Q: What is the target?

A: It is a pentapeptide repeat-containing protein from Bacteroidota, or possibly one domain of it.

Q: Where is the site, and how does a 76-residue minibinder sit on it?

The target sequence: MFSFKFDNCIMDYCTFYGTKLDKTHFIKCSLKEVDFSEANLSSSFFTESDLTGALFSNTNLQKTNFRTATNFAIDPEFNKMKEAKFNSFQLEGLLYKYGLDVE

The starting binder: DQFYNVILAMIKNLEKNGFPLSGTPEEIADSIEKNFKEEDKNGSGLIDSEELIEAFRPYLNSEQYEKFKKYMYKPQ

Predicted starting complex, target first:
């Protein structure tokens, strides 16, 4: 059984729609506008990775580690997020759809 | 199978970005998986980005492979 580690990669605009990416490590990656819809990312890591515009819809994010990820926007109503890990300063990314004016 | 599934996703992204591969996605994925199983010396099962990129080398000509590497790696 193999697991994957993407280190210092540019995968901007790629699609991983419906892909089994559980326990996958993305380290220092540019993942701008990547489509992760319908993917399994459970127990995966987005270490120091840029998620600007990345799409998470009906995605399994259980135990997924976003603590050092940047620029994500994830709707908790449309994703499985039990035990997903975040930095407390980044929780705005889970409320983006409400257009909050946060300082 | 996660490995096979990820390899198919990579093939789709290569073709979408103008990197035609010699062979069907299924044939390429099967061959790559077989090669990694034979070369997994430590039984670790961990595949890094360099190993994955190099696994596609036989299915791209030299010019396409160099473009693929530049596409995948961002200089610091």

A: The site is a stretch of strands and loops near the target's N-terminus. The binder's first helix lies against target F4, C14 and F16, while binder I47, in a short strand, pairs with the target's backbone. Every structure and binding outcome here is a prediction from a modeled interface, not a measurement.

Q: Each step mutates the parent, the best binder so far. What does I47→Y do?

A: I47 rests against target F2 and F4, with backbone hydrogen bonds to target S3 and K5. The predicted effect is strongly negative, so the parent stays. No reliable pose emerges, perhaps because a tyrosine ring is too bulky beside the paired strands.

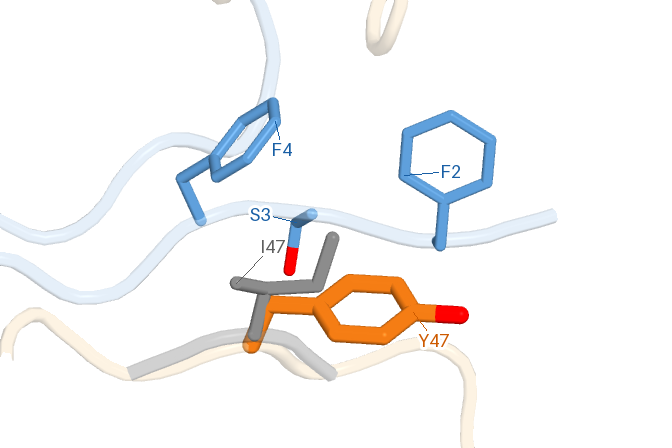
I47→Y near target F2, S3 and F4, with the old side chain gray, the new one orange and the target blue. Throughout, dashed lines are the polar contacts of just the one model drawn; the description keeps to bonds found in a majority of the models.

Q: What about D48→T, E51→I and K74→R?

A: In the binder, D48 grazes target K5, E51 in helix 3 has no lasting contact, and K74 in helix 4 leans on target I10. Computed binding goes up, making this the parent. R74 keeps I10 and adds a salt bridge to target D12, T48 brushes target D7 and C9, and I51 stays clear. Binder I47 now pairs further along, with target K5 and D7. The salt bridge may help, but no mutation is tested alone.

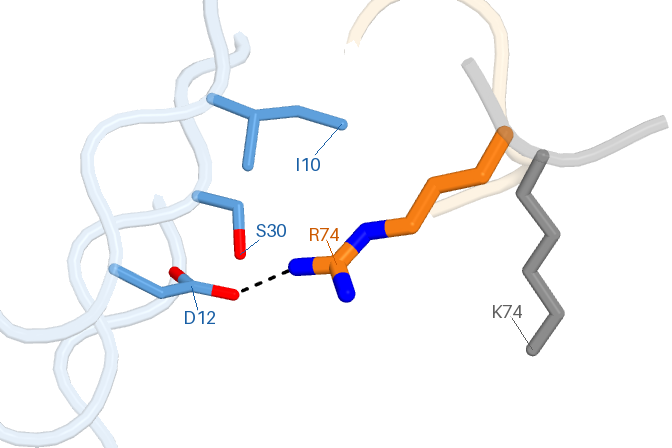
K74→R, superposed, with target I10, D12 and S30.

Q: And M10→K, L46→T and L52→F?

A: Binder M10, in helix 1, lightly touches target I10, M11 and C14. L46, in the strand, skims target K5 and D7, and L52, in helix 3, sits against target C9. The variant ranks far lower and is dropped. Its pose is uncertain. Lysine may suit that nonpolar patch poorly, though the three effects cannot be separated.

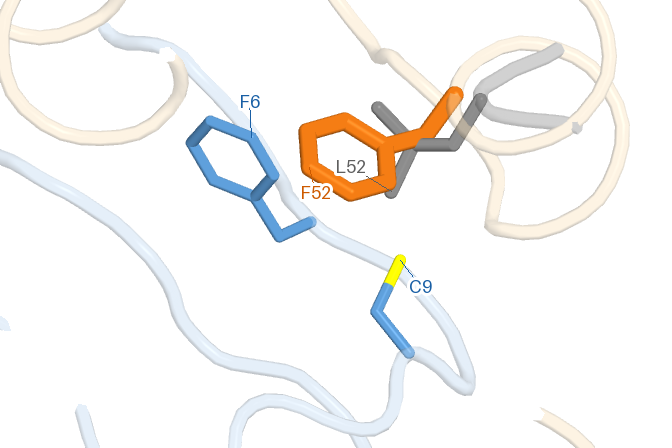
L52→F, superposed, with target F6 and C9.

Q: How do F3→L and S49→F fare?

A: Binder F3, in helix 1, nestles against target F4 and F6, and S49, in helix 3, hydrogen-bonds to the backbone of target N8. The pair is predicted to be severely damaging and is discarded. It has no dependable pose. Losing an aromatic contact or crowding the target's backbone could each account for that.

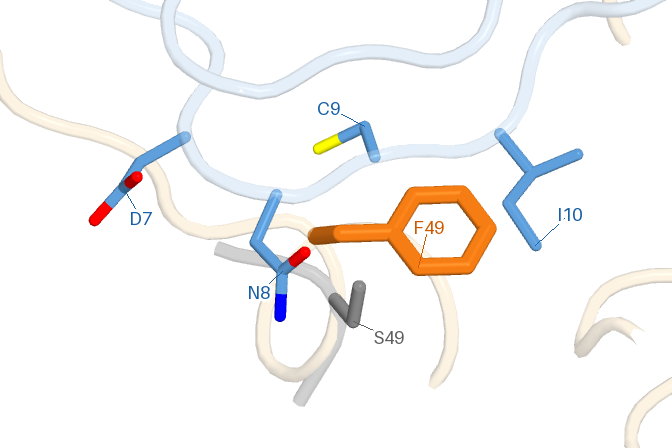
S49→F, superposed, with target D7, N8, C9 and I10.

Q: What happens with P75→N?

A: P75, in the binder's tail, makes no steady contact. Computed binding goes down sharply, and the parent stands. N75 only grazes target D12, which does not explain the drop.

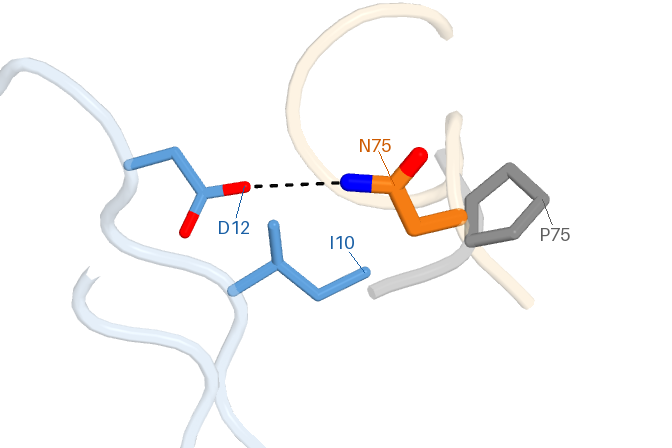
P75→N, superposed, with target I10 and D12.

Q: What of N5→Q, T48→P and M72→P?

A: Binder N5, in helix 1, touches target T19 and hydrogen-bonds to the backbone of target K20. T48 brushes target D7 and C9, and M72, in helix 4, just reaches target I10. The set is computed to be highly unfavorable and is not kept. Q5 retains the bond but packs on K20 instead of T19, P48 skims target K5, and P72 meets I10. Proline lacks a backbone NH and could strain the strand or helix.

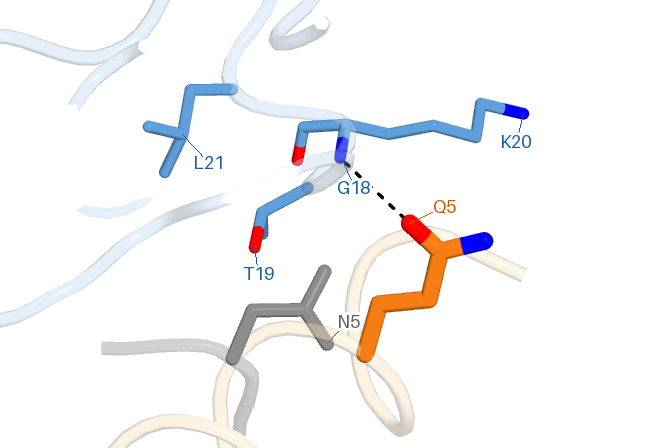
N5→Q with target G18, T19, K20 and L21.

Q: And N13→V with I47→R?

A: Binder N13, in helix 1, hydrogen-bonds to the backbone of target D12 and touches target C14. I47 lies against target F4 and F6 while its backbone pairs with the target's. This ranks far lower, leaving the parent in place. No trustworthy pose is found. Valine cannot make asparagine's side-chain bond, and arginine brings length and charge to an aromatic patch, so either could be responsible.

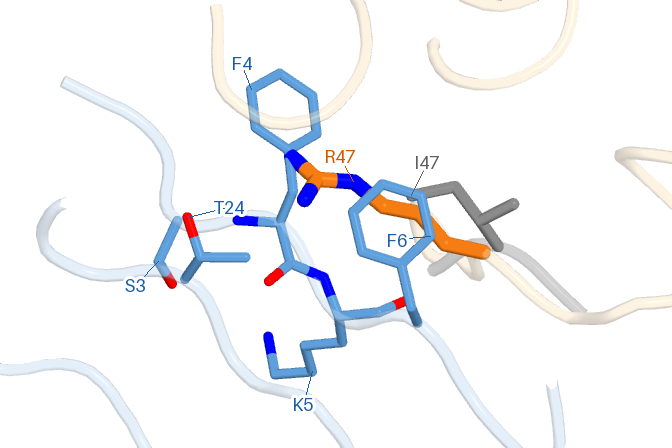
I47→R, superposed, with target S3, F4, K5, F6 and T24.

Q: What does M72→Q do?

A: M72 has only a glancing contact with target I10. The predicted effect is positive, and the mutation is carried forward. Q72 packs against I10 and hydrogen-bonds to its backbone, so the amide probably anchors a loose contact. Binder M10 also gains target M11, binder N13 gains target Y13, and binder S49 forms a backbone bond with target D7.

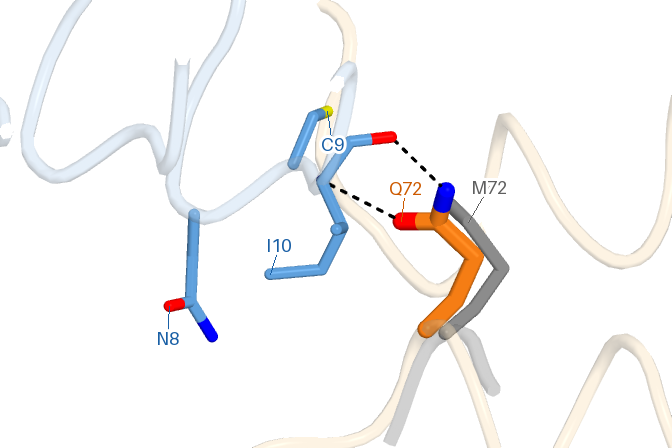
M72→Q with target N8, C9 and I10.

Q: And Q72→R?

A: Q72 holds target I10 through both packing and a hydrogen bond. Computed binding goes down steeply, so glutamine stays. R72 merely brushes target N8, the pose shifts, and binder F3 and V6 lose target F6 and M11, respectively. Arginine apparently cannot reproduce the shorter, neutral side chain's fit.

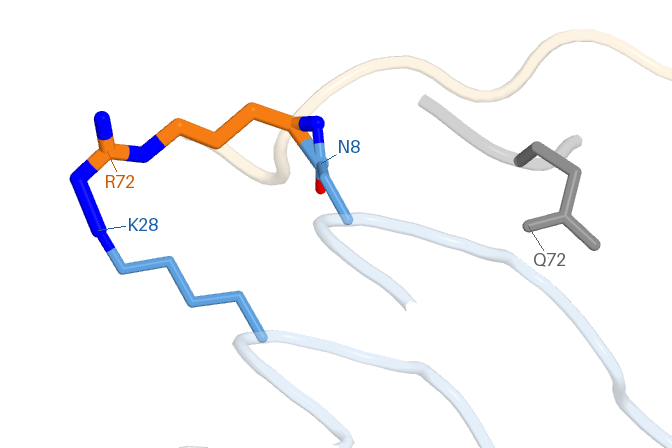
Q72→R, superposed, with target N8 and K28.

Q: How does I47→V fare?

A: I47 contacts target F4 and F6 and pairs with the backbone at target K5 and D7. Valine is predicted to be advantageous and joins the parent. It gives up F4 but keeps F6 and the pairing. In the binder's far end, R74 regains its salt bridge to target D12, and Q76 reaches target S30. A smaller, strand-favoring side chain may let the chains settle together, consistent with the results for bulky tyrosine and arginine.

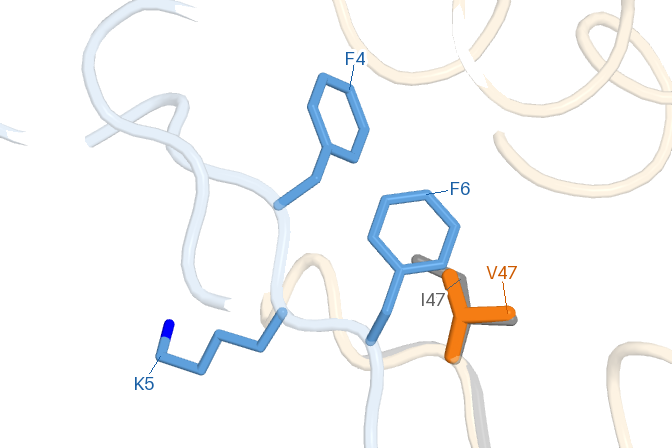
I47→V with target F4, K5 and F6.

Q: What about N17→R?

A: N17, in the binder's first helix, has no stable contact. The mutation is predicted to be tolerated, with about the same rank, and is not adopted. R17 only skims target Y13, probably too lightly to matter here.

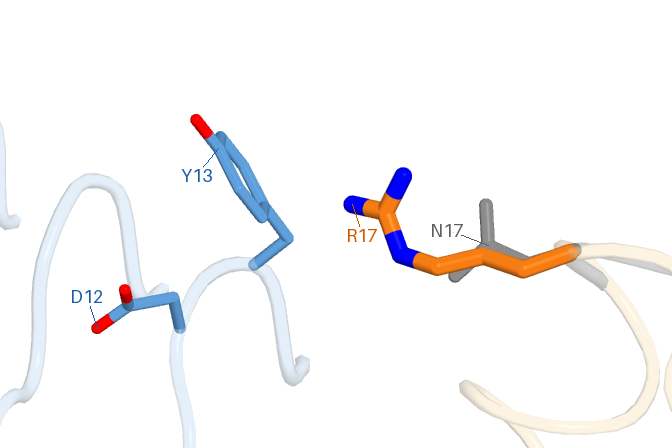
N17→R with target D12 and Y13.

Q: And N13→E, L52→F and R74→Q?

A: Binder N13 bonds to the backbone of target D12 and touches target Y13 and C14. L52 meets target C9, and R74 contacts target I10 and D12. The predicted effect is neutral, so the parent remains. E13 keeps its packing without the hydrogen bond, Q74 keeps I10 without the salt bridge, and F52 spreads across target F6, C9 and M11. Extra packing may offset the polar losses. Evidently F52 can be accommodated, at least in this setting.

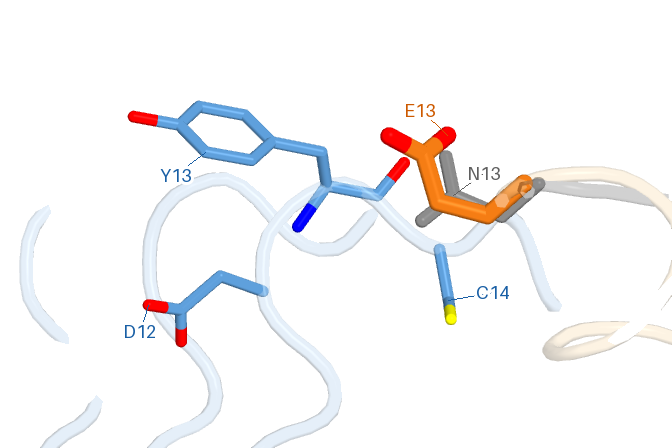
N13→E with target D12, Y13 and C14.

Q: What comes of V6→S, G43→N and S44→A?

A: Binder V6, in helix 1, sits among target F6, M11 and F16. In the loop before the strand, G43 has no regular contact, and S44 hydrogen-bonds through its backbone to target K5. The variant is computed to be very unfavorable and is set aside. Its pose cannot be placed reliably. A polar serine in that hydrophobic cluster is a plausible cause, but the loop mutations may contribute.

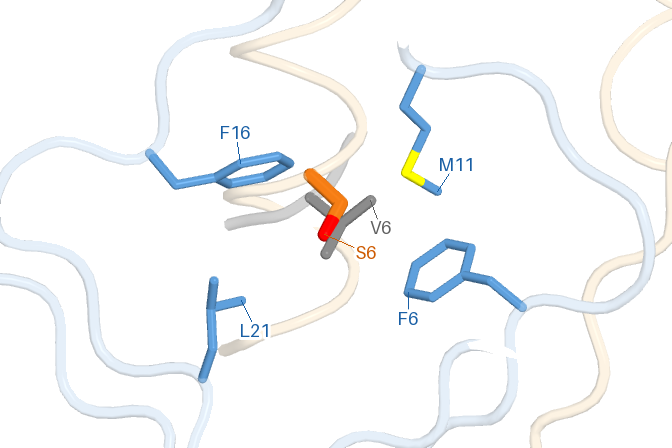
V6→S with target F6, M11, F16 and L21.

Q: What does F3→Y do?

A: Binder F3 lies against target F4 and F6. Tyrosine ranks much lower, so phenylalanine stays. Y3 keeps F4 but loses F6, and neighboring binder Q2 leaves target L21 and bonds to target K20 and T24. The added hydroxyl seems to fit this aromatic patch poorly, unsettling the start of the helix.

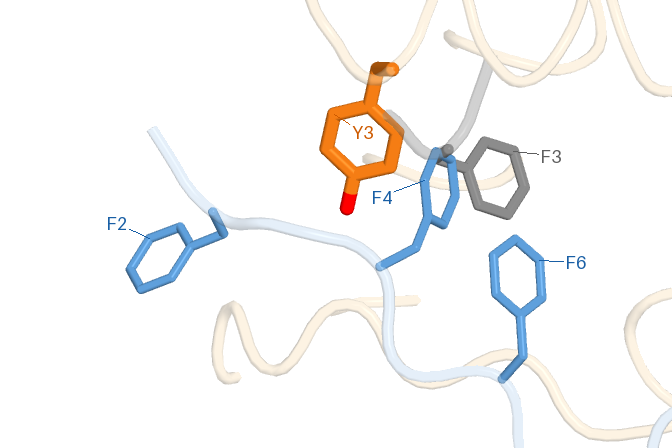
F3→Y with target F2, F4 and F6.

Q: And Q2→P with D30→K?

A: Binder Q2 touches target L21 and hydrogen-bonds to target D22, while D30, in helix 2, has no lasting contact. Computed binding is essentially unchanged, and neither is kept. P2 rests on target F4 and L21, and K30 stays clear. Proline is often accepted at the start of a helix, and its packing may replace the lost bonds.

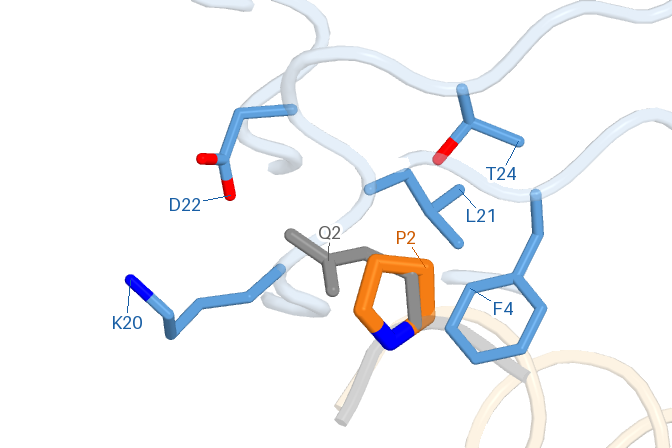
Q2→P with target F4, K20, L21, D22 and T24.

Q: What about N17→R and P75→N together?

A: Neither N17 nor P75 holds the target steadily. The pair ranks higher and becomes the parent. R17 skims target Y13, N75 brushes target I10 and S30, and binder Q76 loses S30. These faint contacts do not explain the gain. R17 alone made little difference on the same parent, and N75 was strongly unfavorable on an earlier one, so its effect seems to depend on R17 or the intervening mutations.

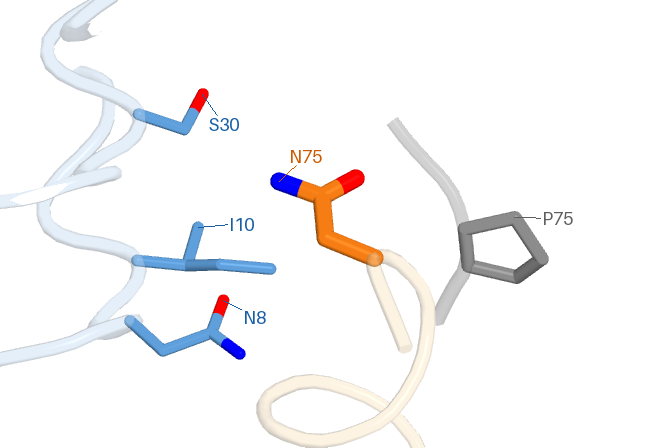
P75→N with target N8, I10 and S30.

Q: How does L21→F fare?

A: Binder L21, in a loop, has no consistent contact. The rank hardly moves, and the parent is retained. F21 also stays off the target, which probably explains the neutral result, although binder N13 loses target Y13.

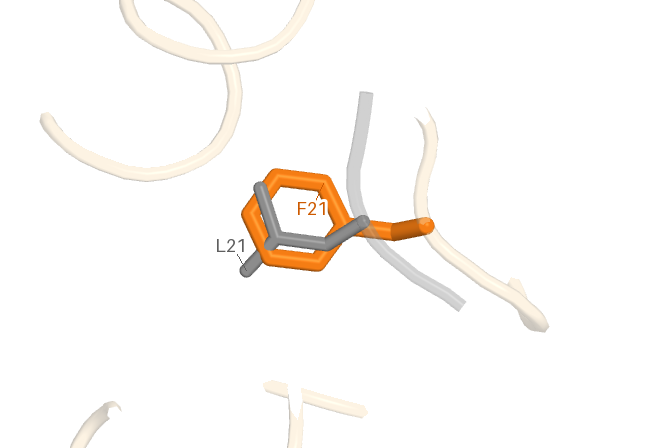
L21→F in the binder, with no target residue near enough to draw.

Q: And S49→T with L52→Y?

A: Binder S49 pairs with the backbone of target D7, and L52 touches target C9. The predicted effect is strongly negative, so both are dropped. T49 keeps the pairing and adds a bond to the backbone of target N8, and Y52 still meets C9. However, binder Q2 loses a bond to target D22, and binder M10 and N13 lose target M11 and Y13. The larger side chains may displace helix 1, though neither can be singled out.

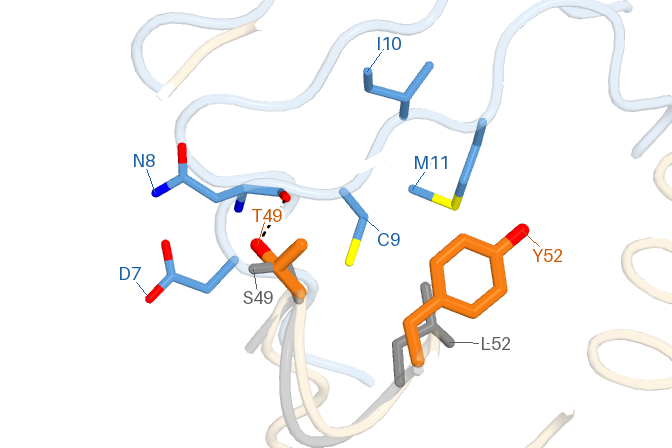
S49→T and L52→Y with target D7, N8, C9, I10 and M11.

Q: Which design is best overall?

A: It is the one carrying N17→R, I47→V, D48→T, E51→I, M72→Q, K74→R and P75→N. It ranks far higher than the start, with a confident predicted interface.

Its sequence: DQFYNVILAMIKNLEKRGFPLSGTPEEIADSIEKNFKEEDKNGSGLVTSEILIEAFRPYLNSEQYEKFKKYQYRNQ

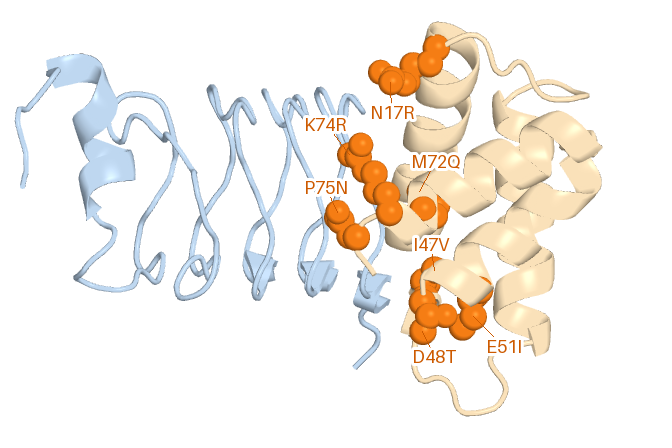
The final complex, with the target pale blue, the binder pale orange and the mutated side chains as orange spheres.

Q: What does this target want from a binder?

A: The predictions favor a nonpolar face on binder helix 1, with F3, V6, A9 and M10 covering target F4, F6, M11 and F16. Binder Q2, N5 and N13 add hydrogen bonds around it, though positions 2 and 13 accept substitutes in some combinations.

They also favor backbone pairing from binder G45, V47 and S49 to target K5 and D7, with compact valine at 47 and leucine at 52 against target C9. In helix 4, glutamine at 72 suits the backbone of target I10, and arginine at 74 reaches target D12, although that salt bridge appears dispensable when other positions change too.

The clearest things to avoid are tyrosine at binder positions 3 or 47 and arginine at 72. Polar residues at 6 or 10, larger ones at 49, and prolines at 48 or 72 are suspect, but appear only alongside other mutations. Asparagine at 75 needs judging in context, since its predicted effect reverses between backgrounds.